Scientist: The target is a GrpB family protein from Halobacteria: MPESTVEIVDYDPAWPTLFEREAERMRAVVDDHVVSIEHVGSTAVPGLAAKPIVDVCPVIEDADGVRTVSDLLDDAGWPRARERGDAWVEHQRVADSGQEYNVRVRPREVAIERYLLVREYLRAHPDARDEYARIKRGAAETYPDDVERYTLAKSGTVERIRERAREAGYADRIDL

The starting minibinder is: DFDEILDEIQDFVNNDMDFDDKREVLQFLLDLKDKGDGSGEESEEIQEFIQEVIDILLEFNISF

Co-folded model of the target and the binder:
């Protein structure tokens, strides 16, 4: 089975529950070190077709705490998958059920800019959500075995959504 | 060394590149990586460097 296969599935209403359970597990380890643990990515938007991987973002006040949170997660069963400097760390977990989780440890300002603006905009705009789903499916059809080119193919749409969210003042609506 | 250069590239990508430049460079590096899959023509160290820059550039849209 190709490890980089891109599969887009219909929204699964179990995703918020899977996130909340994962976040509860994670709080047992890192709660004293994080501002919040956020559900990010397309699985955080009700009704949005997505890759069936739940994205979890432990948000920290600033970059100084990233290493501490990352070390705690790695020791507690979220192996580190990617690291660049002290501010950019990712972890992965595959549950016994086969459910995949990506964990993105990020400072507050990065989490808002990269993830939460888009989440809030798509939650509030079903037309944009549905258009983005069509674009993702088209990209997955074009690059069914190349997640990097899939990501590049959809990047313009994500940036346009982020710009619209920023212009509409969505950053002021995010309460961490 | 590569780690220091990659840290500088990460800062540049985050702070100084506009979106269109990020996409153009990412497209170029992905094409370069595909051509470099011929074994033995590039050092493993250079291939790792290219992949690290690709990963930095992919961060701008990873969550969606």
């Amino acid at each position: 089975m190709p490890e980089s296969t891109v599969e887009i599935v219909d929204y699964d209403p179990a995703w918020p529950t899977l996130f909340e359970r994962e976040a509860e597990r994670m709080r047992a380890v890192v709660d004293d070190h994080v501002v919040s643990i956020e559900h990010v990515g397309s699985t955080a938007v009700p009704g949005l077709a997505a890759k069936p991987i739940v994205d979890v973002c432990p948000v920290i006040e600033d970059a100084d705490g990233v290493r501490t949170v990352s070390d705690l997660l790695d020791d507690a069963g979220w192996p580190r998958a990617r690291e660049r400097g002290d501010a950019w760390v990712e972890h992965q977990r595959v549950a016994d059920s086969g459910q995949e989780y990506n964990v993105r440890v990020r400072p507050r300002e990065v989490a808002i800019e990269r993830y939460l603006l888009v989440r809030e905009y798509l939650r509030a705009h079903p037309d944009a959500r549905d258009e983005y789903a069509r674009i993702k499916r088209g990209a997955a059809e074009t690059y069914p075995d190349d997640v990097e080119r899939y990501t590049l193919a959809k990047s313009g749409t994500v940036e346009r959504i982020r710009e619209r969210a920023r212009e509409a003042g969505y950053a002021d609506r995010i309460d961490l | 060394d590569f780690d220091e250069i990659l840290d500088e590239i990460q800062d540049f990508v985050n702070n100084d590149m506009d979106f269109d430049d990020k996409r153009e460079v990412l497209q170029f590096l992905l094409d370069l990586k595909d051509k470099g899959d011929g074994s033995g023509e590039e050092s493993e160290e250079i291939q790792e460097f290219i992949q690290e820059v690709i990963d930095i550039l992919l961060e701008f849209n990873i969550s969606f």

Colleague: All structures and outcomes here come from comparing computed predictions, not from measurements.

Scientist: True or false: the binder mutations I54Y and I62W change binding very little.

Colleague: False; predicted binding deteriorates greatly. Originally, I54 in helix 3 grazes target E148, and loop residue I62 rests against target R104. The larger rings may not fit, but the mutant cannot be placed reliably, so contacts offer no explanation. The starting design remains the baseline.

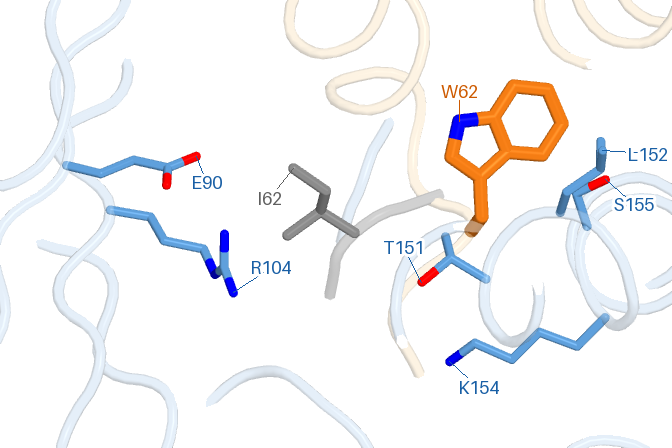
I62W overlaid on the earlier pose near target E90, R104 and K154, with the old side chain gray, the new one orange and target residues blue. Only one of the repeated predictions is pictured each time, with dashes for its possible hydrogen bonds; only those that persist from model to model count as bonds in the text.

Scientist: Does Q10Y with N61I hurt or help?

Colleague: It helps predicted binding, and this mutant becomes the baseline. In helix 1, Y10 keeps glutamine's contact with target R84 and adds target W88, plausibly through its broad ring. In helix 3, I61 keeps target S155 but loses V158. Binder I62 shifts from target R104 to R114, V158 and R162, while binder N14 and F60 lose hydrogen bonds. Neither mutation can be credited alone.

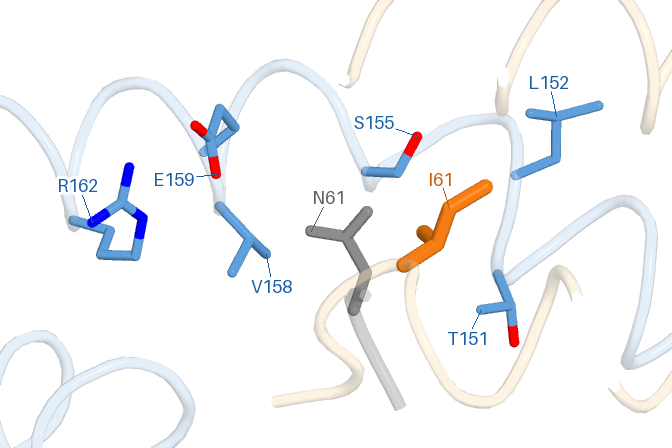
N61I near target S155, V158 and R162.

Scientist: Is the mutant with L58Y, E59R and F60P worth pursuing?

Colleague: No, it is predicted to bind far worse. Y58 adds a hydrogen bond to target T151, but R59 loses glutamate's salt bridges to target R106 and R114 and approaches the target's positive R82. P60 lies against target W88, and proline may distort helix 3. Either the charge reversal or the proline could outweigh the new bond.

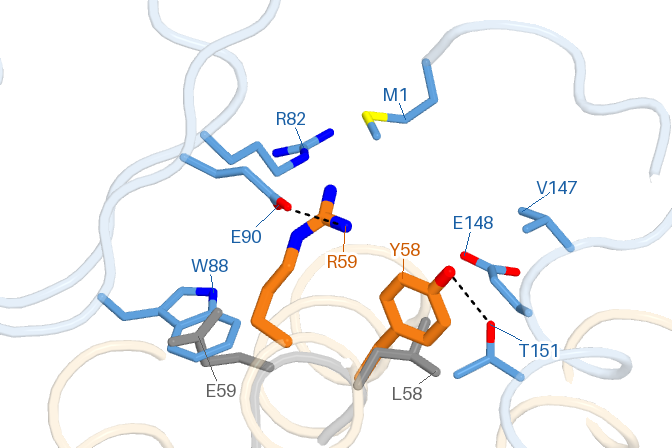
E59R and L58Y near target R82, E90, E148 and T151.

Scientist: Suppose R23Q and D31N are present. Is this a poorer binder?

Colleague: No, it is expected to be about as good. In helix 2, Q23 preserves arginine's contact with target L152 and hydrogen bond to S155. N31 replaces a salt bridge to target R149 with a hydrogen bond. Neutral polar groups seem sufficient, but the baseline stays.

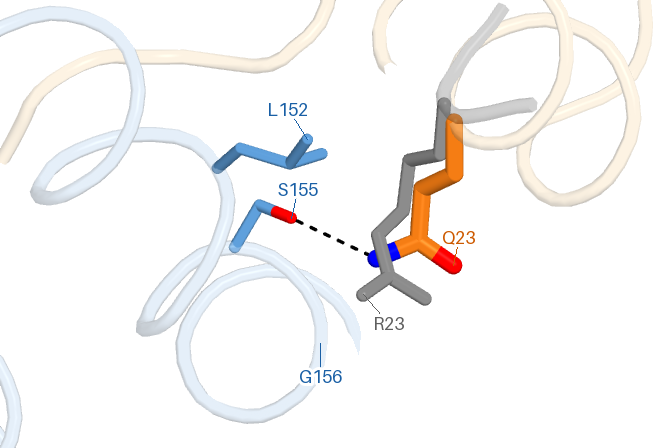
R23Q near target L152, S155 and G156.

Scientist: Is D3E with N14E better, worse or the same?

Colleague: About the same in the predictions, so neither is kept. In helix 1, the longer E3 turns a glancing contact with target R84 into a salt bridge, while E14 loses asparagine's faint contact with target R114. An added salt bridge need not bring a net gain.

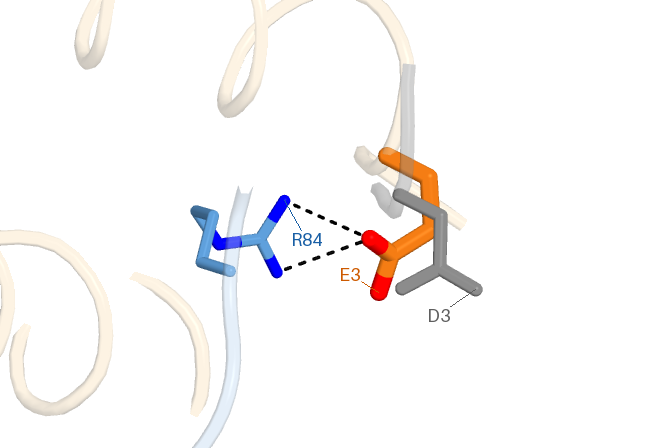
D3E beside target R84.

Scientist: True or false: D7S, D55F and F64W together make little difference.

Colleague: False; modelled binding deteriorates. S7 loses the salt bridge to target R84. In helix 3, F55 still touches target R82 but loses a backbone hydrogen bond to it. The binder's terminal F64 occupies a pocket lined by target G41, S42, V45, V118, R119, L122 and V158. Tryptophan keeps those contacts but loses a backbone hydrogen bond to S42, so the cost may lie in the missing polar interactions.

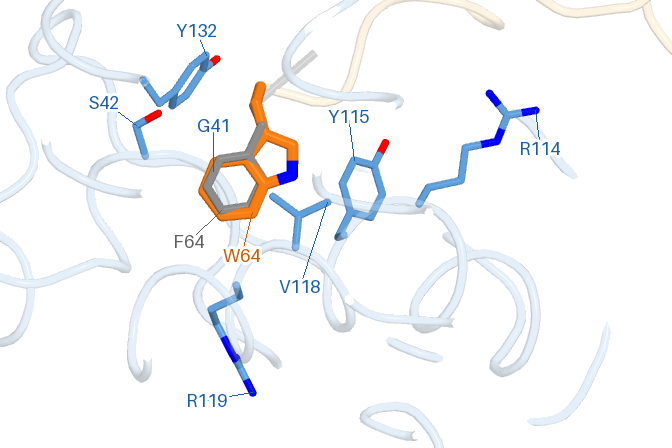
F64W among target S42, V118, R119 and Y132.

Scientist: Do D7Y, Y10E and F64L hurt or help?

Colleague: They hurt predicted binding. Y7 loses the salt bridge to target R84; E10 forms one but gives up target W88. L64 contacts target V40, G41, R104 and Y115, leaving the pocket's V45, V118 and L122. Hydrophobicity alone may not replace phenylalanine's shape, though the helix 1 mutations could also contribute.

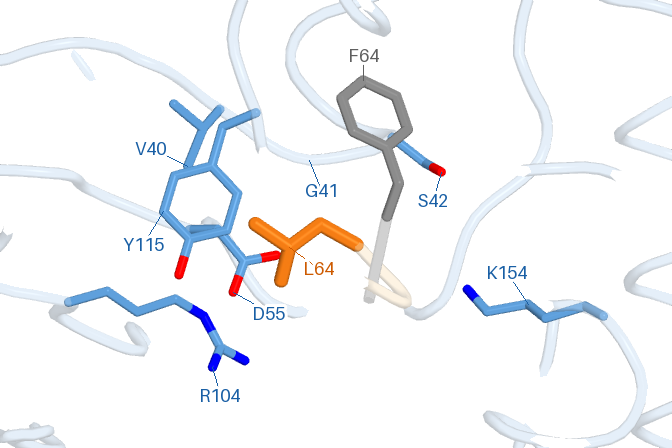
F64L near target V40, G41, R104 and Y115.

Scientist: Is the combination of Y10M, L26N and F64E worth pursuing?

Colleague: No, computed binding is far worse. M10 keeps target R84 but loses W88, and position 26 in helix 2 still touches target L152. E64 forms salt bridges with target K136 and K154, but these probably cannot repay the loss of a buried aromatic ring.

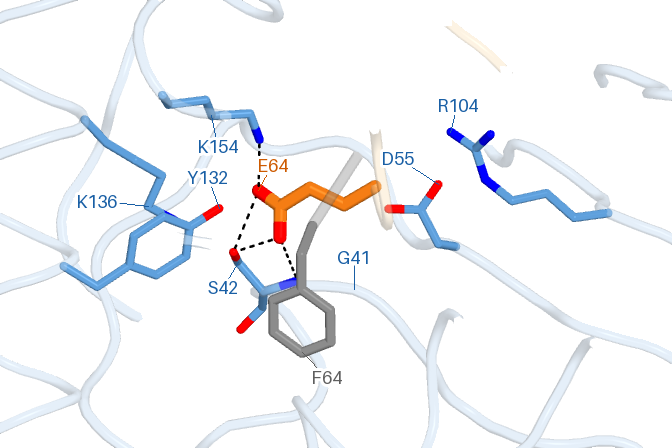
F64E near target S42, K136 and K154.

Scientist: Suppose the binder carries D3K, L6K and D55K. Does it bind more poorly?

Colleague: Yes, according to the prediction. Binder positions 3 and 6 lose touch with target R84, and binder D7 loses its salt bridge there. K55 removes an acid near target E148 but puts a positive charge beside target R82. These arginines probably disfavor the added lysines.

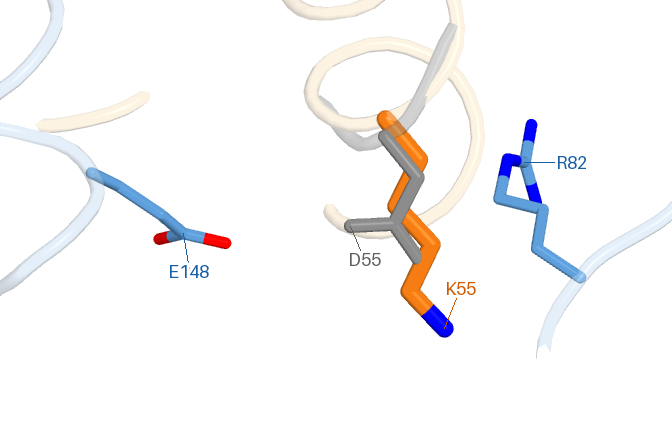
Binder D55K near target R82 and E148.

Scientist: How does the mutant with L26M, L30W and L58V compare with the baseline?

Colleague: Its predicted binding is far worse. M26 retains target L152, and W30 hydrogen-bonds to target E148, but nearby binder D31 and K33 lose their salt bridges to target R149 and E148. The shorter V58 leaves target E148 and only brushes T151. Extra bulk on helix 2 and reduced reach from helix 3 may both spoil the fit.

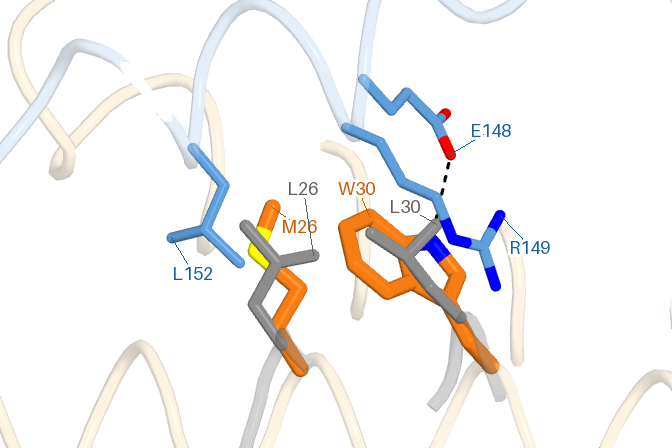
L30W and L26M near target E148, R149 and L152.

Scientist: True or false: D31N with S63R changes binding very little.

Colleague: True, as modelled, so the baseline stands. N31 again hydrogen-bonds to target R149. In the terminal loop, S63 only skims the target, whereas R63 forms a salt bridge with target E90 close to the positive R104 and R106. Attraction and repulsion may cancel.

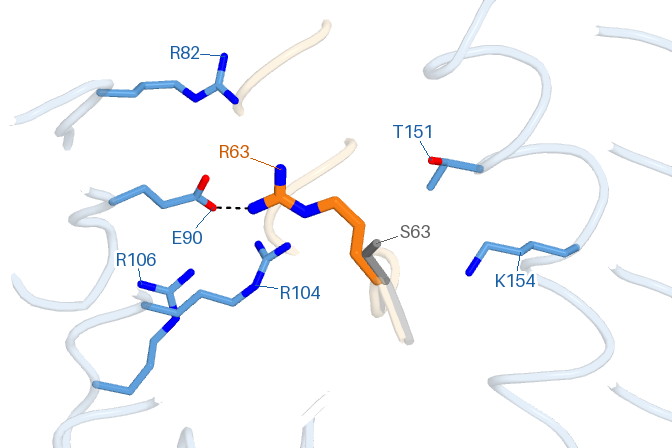
S63R near target E90, R104 and R106.

Scientist: Say whether L6K, Q27M and F64D hurt or help.

Colleague: They hurt predicted binding greatly. K6 loses target R84, while M27 in helix 2 keeps target L152. D64 makes only faint contacts, losing phenylalanine's pocket interactions and backbone hydrogen bonds. As with glutamate, an acid seems poorly suited to this largely nonpolar pocket.

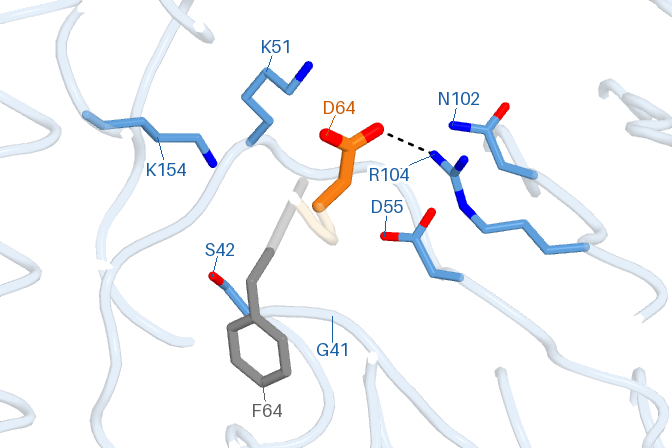
F64D near target G41, S42 and K154.

Scientist: Is the mutant with R23Q, F60A and I62G worth pursuing?

Colleague: Yes, it is predicted to bind better and becomes the baseline. Q23 retains arginine's contacts. A60 now only grazes target R114, and G62 loosens its contact with target V158 and R162. Meanwhile, binder N14 gains a hydrogen bond to target R114, and binder E59 to target Y115. Less bulk may let the end of helix 3 and the loop settle, though no mutation is isolated.

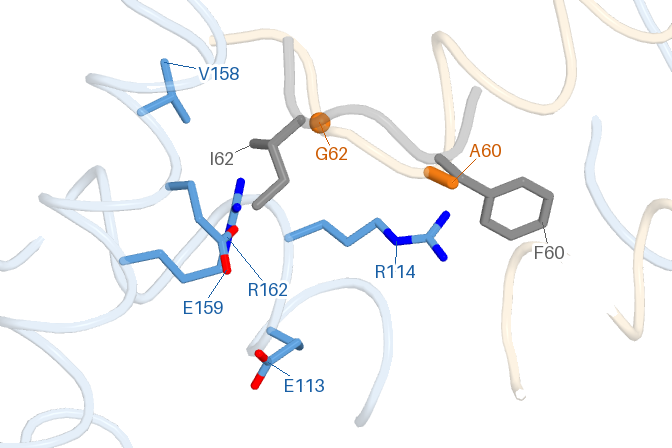
I62G and F60A near target R114, V158 and R162.

Scientist: Suppose K33R and I61D are added. Does binding suffer?

Colleague: Yes, it is expected to weaken. R33 in helix 2 preserves the salt bridge to target E148. D61 trades isoleucine's contact with target S155 for a backbone hydrogen bond to target R162. That trade is the likelier cause, perhaps because a charged group is costly to shield from water.

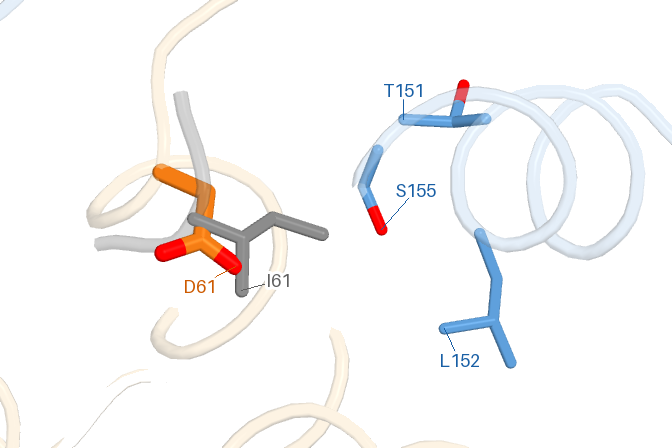
I61D near target T151, L152 and S155.

Scientist: Are Y10E, F19L and G62L together better, worse or the same?

Colleague: Worse in the predictions. E10 loses target A87 and W88 and scarcely reaches R84. In helix 2, L19 keeps target E159 but loses S155 and G156. L62 fits against target R114, V158, E159 and R162, yet binder N14 loses its hydrogen bond to R114. The added loop contacts apparently cannot offset these losses.

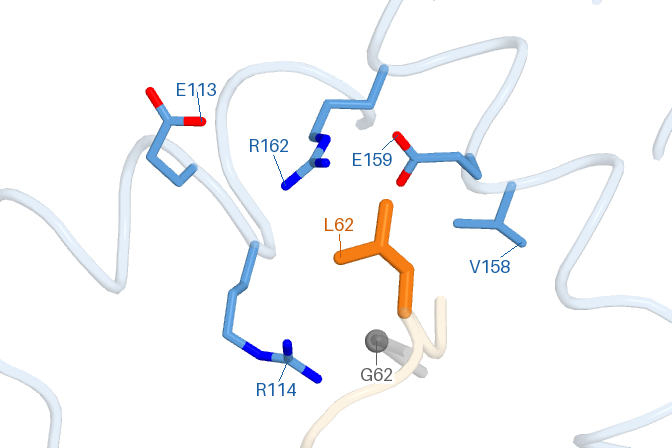
G62L near target R114, V158, E159 and R162.

Scientist: True or false: D3E, E4K and I46L leave binding much as it is.

Colleague: True; computed binding is about the same, and they are not kept. In this baseline, D3 already forms a salt bridge with target R84, which E3 preserves. Position 4 in helix 1 and position 46 in helix 3 have no lasting target contact before or after.

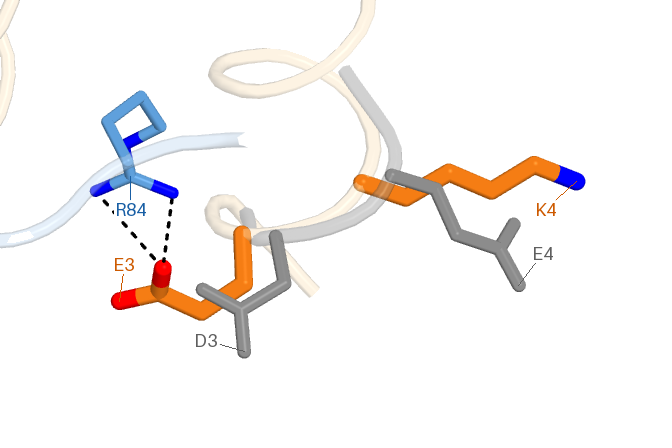
D3E and E4K with target R84.

Scientist: Which design is best overall?

Colleague: The one carrying Q10Y, R23Q, F60A, N61I and I62G. It has a confidently modelled interface and is predicted to bind far better than the start: DFDEILDEIYDFVNNDMDFDDKQEVLQFLLDLKDKGDGSGEESEEIQEFIQEVIDILLEAIGSF

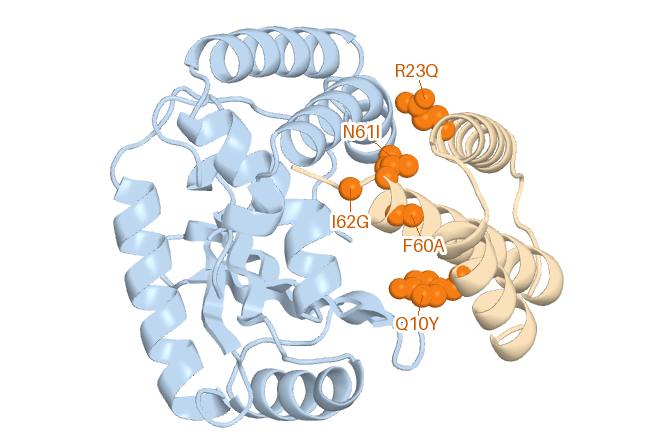
The whole final complex, with the target pale blue, the binder pale orange and the side chains that differ from the start as orange spheres.

Scientist: What does this target want from a binder?

Colleague: The predictions favor phenylalanine at binder position 64 for the pocket around target V118 and L122, tyrosine at 10 against target R84 and W88, and phenylalanine at 19 over target S155 and G156. They favor leucines at 30 and 58 near target E148, and isoleucine at 61 flanked by small residues. Acids at binder 7 and 59 complement target R84, R106 and R114, while binder 23 and 31 appear to tolerate neutral hydrogen-bonding groups.

Because the mutations come in groups, these preferences are inferences. The predictions argue against replacing F64, especially with an acid, adding positive charges around target R82 and R84, or introducing tryptophan at binder 30, proline at 60 or acids at 10 and 61.